# Fitting a nanobody to a plant cysteine proteinase inhibitor

The target is a cysteine proteinase inhibitor from a flowering plant (Mesangiospermae), or possibly one domain of it.

Target sequence: MAEANGERPARKLGGVRDAPAGRENDLEAIELARFAIAEHNSKTNAMLEFERLVKVRQQVVAGTMHHFTVEVKEAGGAKKLYEAKVWEKVWENFKQLQSFEPVGDAAAA

Starting nanobody: QVQLQESGGGLVQAGGSLRLSCVASGRDFSTMQMVWFRQAPGKERKFVAAILHTQTVYAESVKGRFTISRDNAKNTVHLQMNSLKPEDTAVYYCHSSKVFRKEQYWGKGTQVTVSS

Folding the sequences together gives this model.
């Protein structure tokens, strides 16, 4: 979808970096993580519940690509980790969920 | 509160070079994402280049010709523009924001005019 209009997140340069310490407790970061879960639920008819923001990483693009590791509760009560990628362009008040994928415990370490 | 002031614009012939600077007032410069945009007459403001910490990204139209850099000791971001083309003619704006904050700041712009 983003590729069709000729504008897309920039090619990765230098890789994804950890956010400054404490960003996992930042209310605005948590708000974006909750947005990612809500978007995923809407698109897939899932009922994941936010539990905590485990990890924040960032990548410079045209804007920012946020990489959130979130703990969610699935229907039935099981807790799982997912990685959400959210593309944000602050100057346009734009945010978009790019991917939402399960991760294993080893990847979270 | 952050204030941004651009400088270094001017008139240059095609193939020439200019170096833009944007000086930021305020604290925490080293943690800010700094972005250059440009706006040609009658067109929307377009992304040119961004820097966060040491990572950089460029619009495809300027890749290989423009280089963004920052000097945290001087609260300054630069845009080195080489091999300039008439299509680079625009007002260039400096933009800053803190990651995960809604606050953002814009400079007043500096005119770059590239003649044939």
């Amino acid at each position: 979808m983003a590729e069709a209009n000729g504008e897309r997140p920039a090619r990765k340069l230098g890789g994804v970096r950890d956010a400054p310490a404490g960003r996992e407790n930042d209310l605005e970061a948590i708000e974006l993580a909750r947005f990612a879960i809500a978007e995923h639920n809407s698109k897939t008819n899932a009922m994941l519940e936010f539990e905590r923001l485990v990890k924040v990483r960032q990548q410079v693009v045209a804007g920012t690509m946020h990489h959130f590791t979130v703990e969610v509760k699935e229907a039935g009560g099981a807790k799982k980790l997912y990685e959400a990628k959210v593309w944000e362009k602050v100057w346009e008040n734009f945010k978009q969920l790019q991917s939402f994928e399960p991760v294993g415990d080893a990847a979270a370490a | 509160q952050v204030q941004l002031q651009e400088s270094g614009g001017g008139l240059v012939q095609a193939g020439g070079s200019l170096r833009l600077s944007c000086v930021a007032s305020g604290r925490d410069f080293s943690t800010m994402q700094m972005v250059w945009f440009r706006q040609a007459p009658g067109k929307e403001r377009k992304f040119v280049a961004a820097i966060l910490h040491t990572q950089t990204v460029y619009a495809e139209s300027v890749k290989g010709r423009f280089t963004i850099s920052r000097d945290n000791a001087k609260n300054t971001v630069h845009l080195q523009m080489n091999s300039l083309k008439p299509e680079d003619t625009a007002v260039y704006y400096c933009h800053s924001s803190k990651v995960f904050r809604k606050e953002q700041y814009w400079g007043k712009g500096t005119q770059v005019t590239v003649s044939s």

The target's site spans helical residues R23, E28, A29 and L32, strands and a loop from V56 to F68, and loop residues G15 to R17, D26, V90 and W91. Numbering is sequential along each chain and follows no antibody scheme. Mutated residues always belong to the binder, and their contact partners to the target.

All structures and outcomes here are computed predictions, not laboratory measurements. Each variant is built on, and compared with, the best design so far.

## Q to M at position 33, T to D at position 54

Problem: The starting nanobody has no reliable placement, so its contacts are unknown. What do these CDR1 and CDR2 mutations do?

Solution: The pair is predicted to be helpful and is carried forward. M33 rests against G63, and D54 forms a salt bridge with R17. Either could be anchoring the binder.

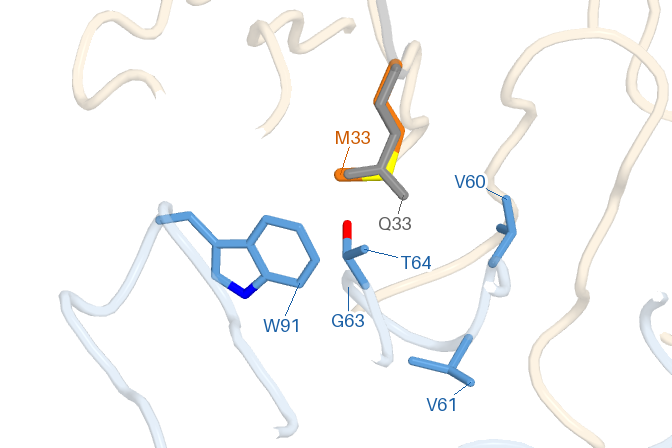
Q to M at position 33 near target V60, G63 and W91, with the old side chain gray, the new one orange and target residues blue. The close-ups each come from a single predicted structure, whose polar contacts are dashed; only those that persist from model to model count as bonds in the text.

## D to K at position 54, V to M at position 57

Problem: D54 pairs with R17, and V57 touches V60 and V61. What follows from reversing one's charge and lengthening the other?

Solution: The variant is computed to be unfavorable and is dropped. Its placement becomes uncertain, perhaps through repulsion from R17, crowding by methionine, or both.

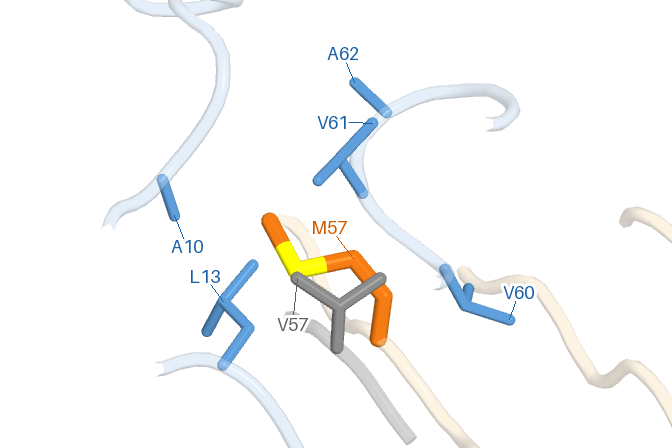
V to M at position 57, near target V60, V61 and A62.

## R to K at position 101

Problem: R101 in CDR3 bridges to D26 but lies near the positive R23. How does lysine compare?

Solution: The swap is predicted to be harmless, with no clear gain, so R101 stays. Lysine pairs with both D26 and E28, suggesting that either positive side chain serves.

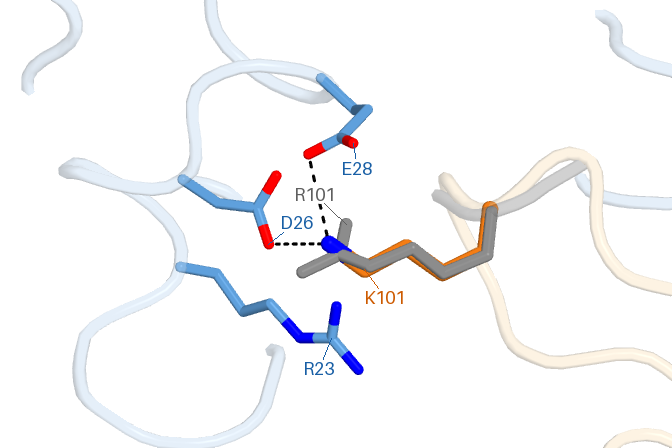
R to K at position 101, with target R23, D26 and E28.

## S to K at position 97

Problem: S97 in CDR3 only grazes V90. What does a long, charged side chain do here?

Solution: It is predicted to be very harmful. No dependable binding geometry remains, possibly because burying a charge beside nonpolar V90 is costly.

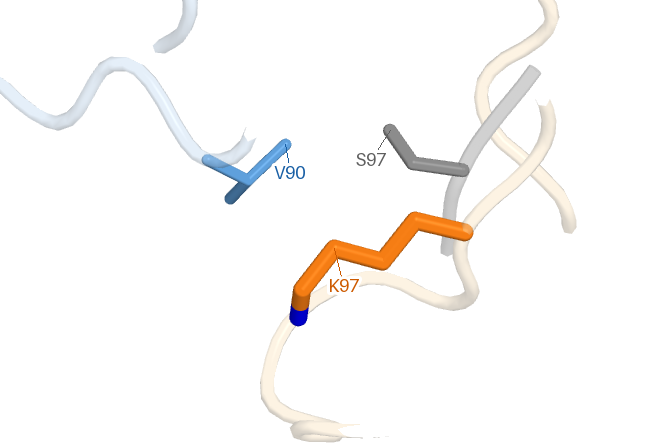
S to K at position 97, beside target V90.

## V to M at position 57, Y to I at position 58, F to V at position 100

Problem: V57 meets V60 and V61, Y58 has no steady partner, and F100 nestles among R23, E28, A29, L32, V56, H66 and F68. How does this hydrophobic reshuffle fare?

Solution: It is computed to be unfavorable, leaving the placement unresolved. Valine may underfill the space around position 100, but its effect is not isolated.

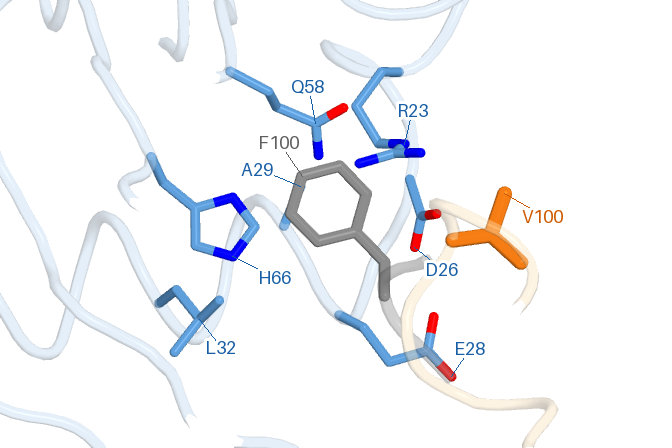
F to V at position 100, near target A29, L32 and H66.

## Q to W at position 55, H to Y at position 95

Problem: Q55 touches R17 and V60 and hydrogen bonds to the backbone of G15 and V60, while H95 leans on W91. Do larger aromatics suit these spots?

Solution: Together they are predicted to be harmful. The binder no longer docks convincingly, perhaps from added bulk or lost hydrogen bonds.

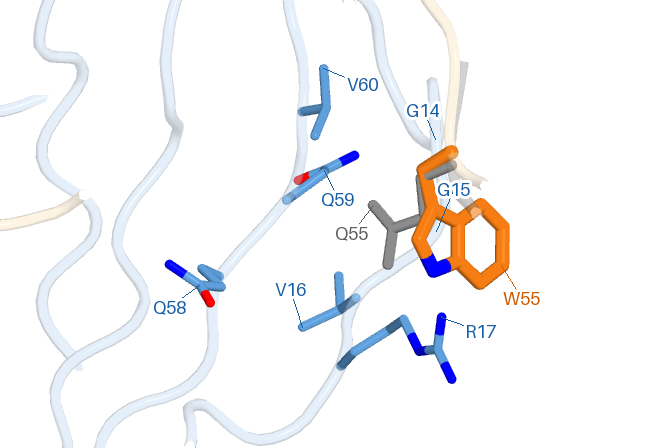
Q to W at position 55, near target G15, R17 and V60.

## V to M at position 57

Problem: V57 lies against V60 and V61. What does methionine do by itself?

Solution: The result is computed to be unfavorable, with no trustworthy placement. Methionine may be too long, and could have contributed to both earlier losses that include it.

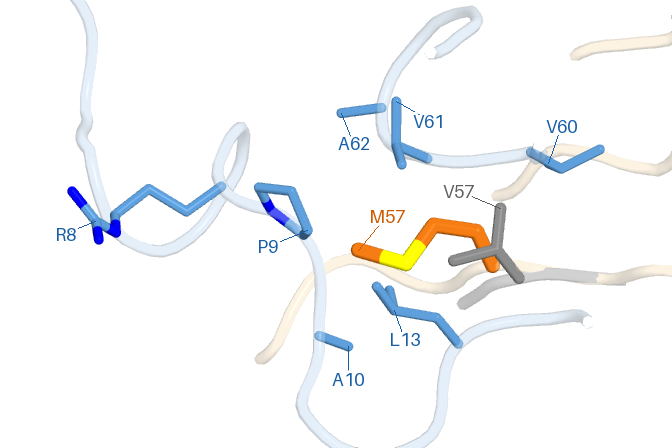
V to M at position 57, with target L13, V60 and V61.

## V to I at position 57

Problem: Isoleucine adds one carbon to the valine facing V60 and V61. What difference does that make?

Solution: The mutation is predicted to be very harmful. Docking becomes uncertain, which suggests little room for a larger branched side chain.

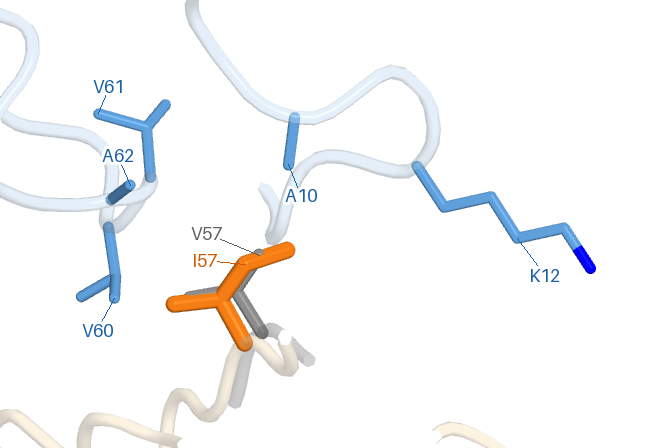
V to I at position 57, near target V60, V61 and A62.

## A to F at position 50, L to V at position 52

Problem: A50 brushes V60 and V61, and L52 sits against V60. What if the first grows and the second shrinks?

Solution: This is computed to be strongly unfavorable, and no clear pose emerges. Phenylalanine may crowd the target, or valine may fall short of it.

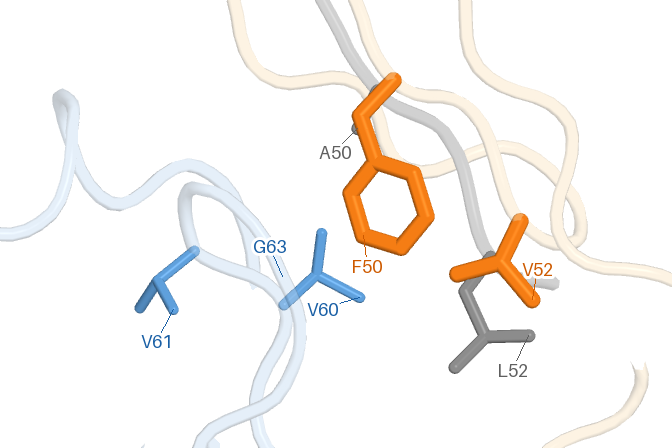
A to F at position 50 and L to V at position 52, near target V60 and V61.

## V to N at position 57, V to P at position 99, E to P at position 103

Problem: V57 contacts V60 and V61, V99 skims R23, Q58 and H66, and E103 has no steady partner. How do an amide and two prolines fare?

Solution: The set is predicted to be harmless but is not adopted. N57 keeps both contacts and hydrogen bonds to the A62 backbone, P99 meets Q58, and P103 stays unengaged. Asparagine may be compact enough to fit.

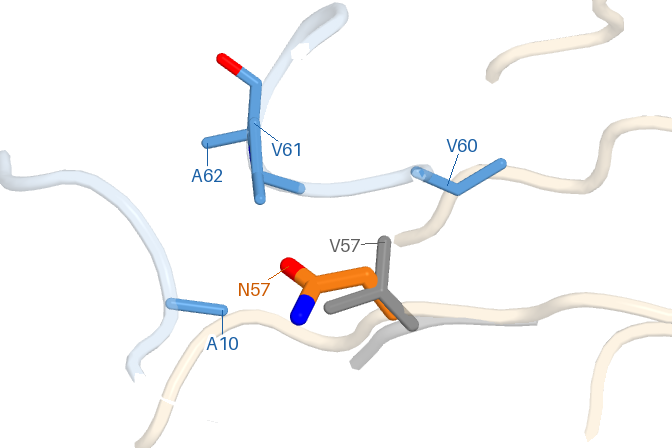
V to N at position 57, with target V60, V61 and A62.

## D to R at position 54

Problem: D54 forms a salt bridge with R17. What happens with arginine in its place?

Solution: Arginine is predicted to be harmful, and the placement turns unreliable. It probably replaces attraction to R17 with repulsion.

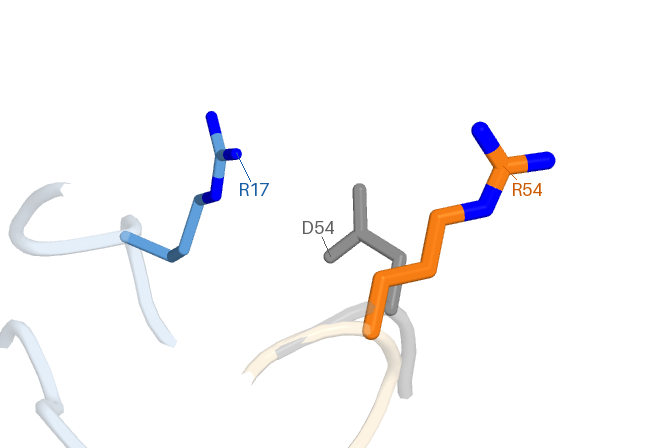
D to R at position 54, beside target R17.

## L to N at position 52, S to R at position 97

Problem: L52 rests on V60, and S97 just reaches V90. How do an amide and a positive charge compare?

Solution: They are computed to be strongly unfavorable, with no settled pose. Both put polar groups beside valines, so either could be responsible.

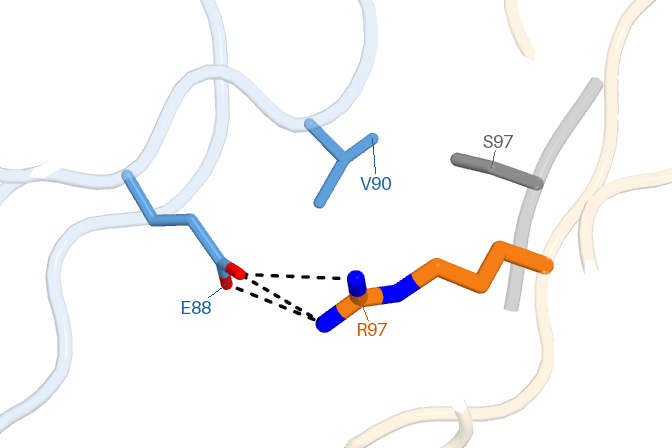
S to R at position 97, near target E88 and V90.

## V to A at position 57

Problem: V57 touches V60 and V61. What comes of trimming it to a methyl group?

Solution: Alanine is predicted to be very helpful and joins the best design so far. It touches the same two residues, so contacts alone do not explain the gain. With methionine and isoleucine unfavorable and asparagine tolerated in combination, relief of crowding is plausible.

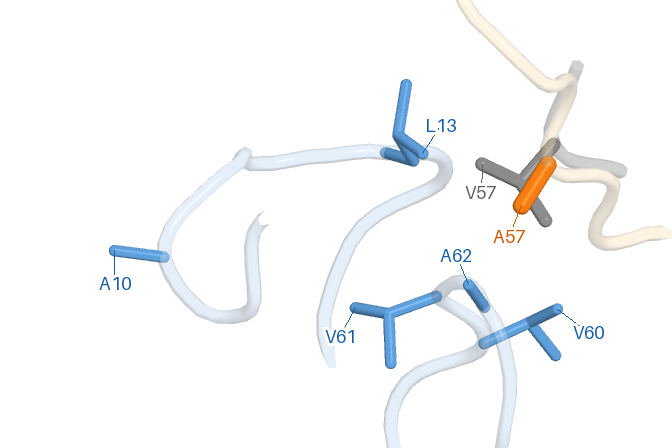
V to A at position 57, near target V60, V61 and A62.

## S to M at position 97, R to L at position 101

Problem: S97 grazes V90, and R101 pairs with D26 near R23. What if both become hydrophobic?

Solution: The outcome is computed to be strongly unfavorable. M97 and binder Q104 now press on V90, but L101 only brushes E28 and V90, and binder F100 loses E28. The missing salt bridge may matter, though methionine could share the blame.

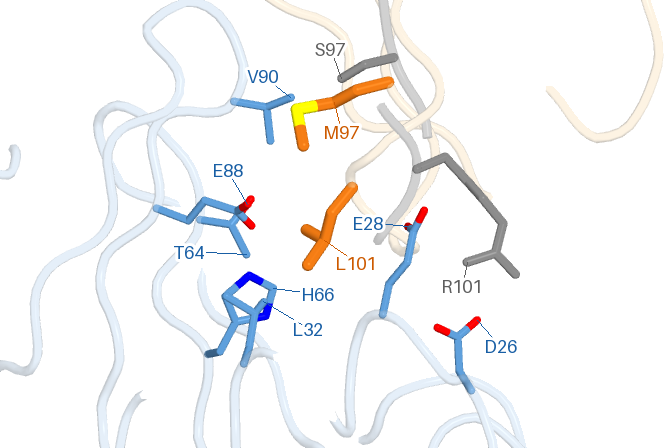
S to M at position 97 and R to L at position 101, near target D26, E28 and V90.

## T to E at position 31, M to R at position 32, S to Y at position 97

Problem: T31 and M32 lack steady partners, and S97 lightly touches V90. What do two charges and a ring bring?

Solution: The trio is predicted to be helpful and is carried forward. Y97 lies against V90 and W91, binder Q104 gains V90, and binder M33 shifts from G63 to V60. Tyrosine's packing is a plausible cause, but E31 and R32, still without steady contacts, could act indirectly.

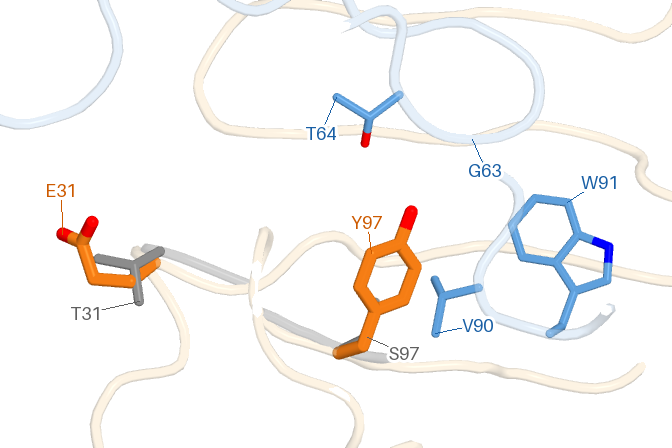
S to Y at position 97 and T to E at position 31, with target V90 and W91.

## M to Y at position 33

Problem: M33 now rests on V60. How does tyrosine fare there?

Solution: It is computed to be unfavorable, so M33 stays. Y33 touches V60 and G63 and hydrogen bonds to the backbone of V61 and G63. These added contacts leave the loss unexplained.

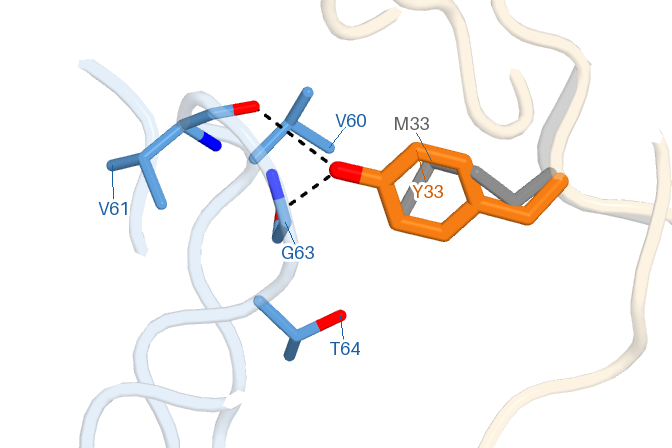
M to Y at position 33, near target V60, V61 and G63.

## V to Y at position 99

Problem: V99 now skims Q58, T64 and H66. What does a larger side chain do?

Solution: Tyrosine is predicted to be very harmful. It sits against Q58 and T64, which does not explain the drop, although its bulk might strain CDR3.

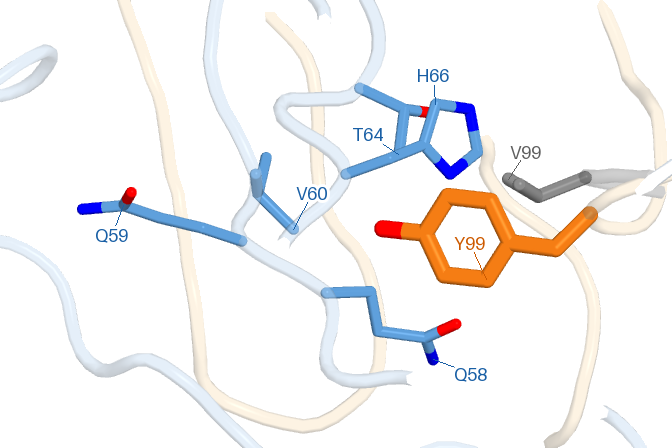
V to Y at position 99, near target Q58, T64 and H66.

## Y to L at position 97

Problem: Y97 covers V90 and W91. How does leucine compare on this nonpolar patch?

Solution: The change is computed to be strongly unfavorable. L97 keeps W91 but loses V90, suggesting that a broad ring spans the pair better.

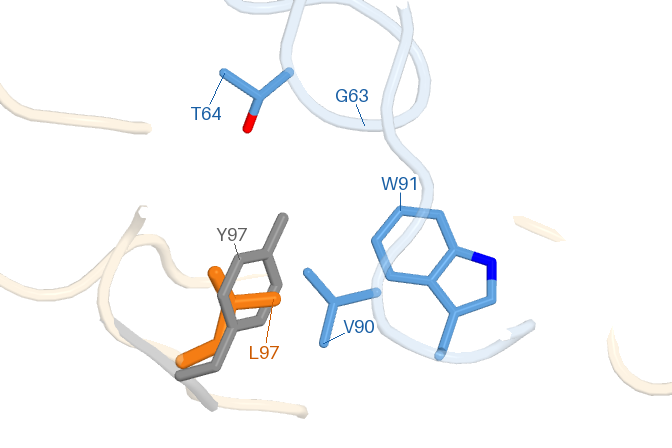
Y to L at position 97, beside target V90 and W91.

## D to E at position 54, Q to T at position 55, F to M at position 100

Problem: D54 pairs with R17, Q55 touches R17 and V60, and F100 sits between the target's helix and strands. What follows from replacing all three?

Solution: The combination is predicted to be harmless but is not kept. E54 retains the salt bridge, T55 meets G15 and V60, and M100 keeps phenylalanine's partners except V56. Binder F47 loses W91. Preserved charge and hydrophobic bulk probably account for the tolerance.

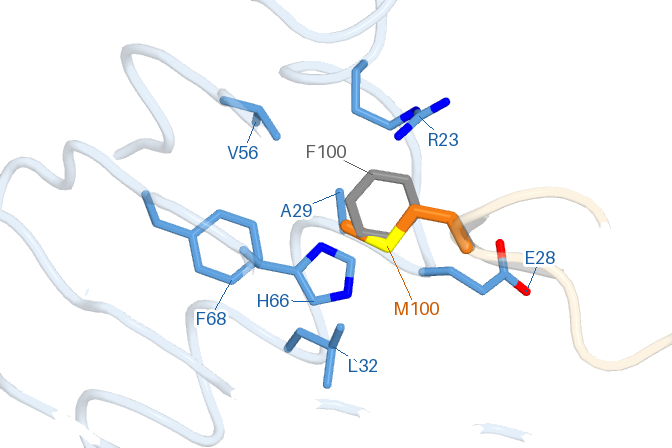
F to M at position 100, among target A29, L32, H66 and F68.

## What this target wants

The best design overall is computed to be far more favorable than the start and has a confidently predicted interface. It carries E31, R32, M33, D54, A57 and Y97.

Final nanobody: QVQLQESGGGLVQAGGSLRLSCVASGRDFSERMMVWFRQAPGKERKFVAAILHDQTAYAESVKGRFTISRDNAKNTVHLQMNSLKPEDTAVYYCHSYKVFRKEQYWGKGTQVTVSS

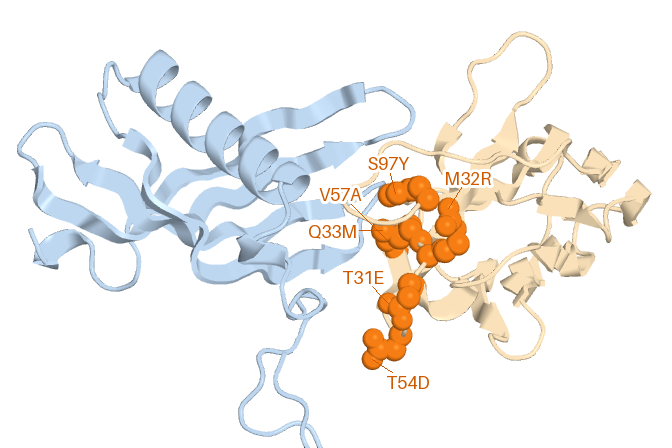
The final complex, with the target pale blue, the binder pale orange and side chains that differ from the start as orange spheres.

The predictions favor hydrophobic packing flanked by matched charges: an acid at binder position 54 facing target R17, and a base at 101 facing target D26. Binder M33, L52, Q55 and A57 gather around target V60, with a small side chain preferred at 57. Binder Y97 lays a ring across target V90 and W91, joined on that patch by binder F37, F47, H95 and Q104. Position 100 appears to suit a large hydrophobic residue between the target's helix and strands.

The predictions disfavor positive charge at 54 or 97, leucine in place of Y97, methionine or isoleucine at 57, and tyrosine at 33 or 99. Extra contacts alone do not guarantee a better predicted design.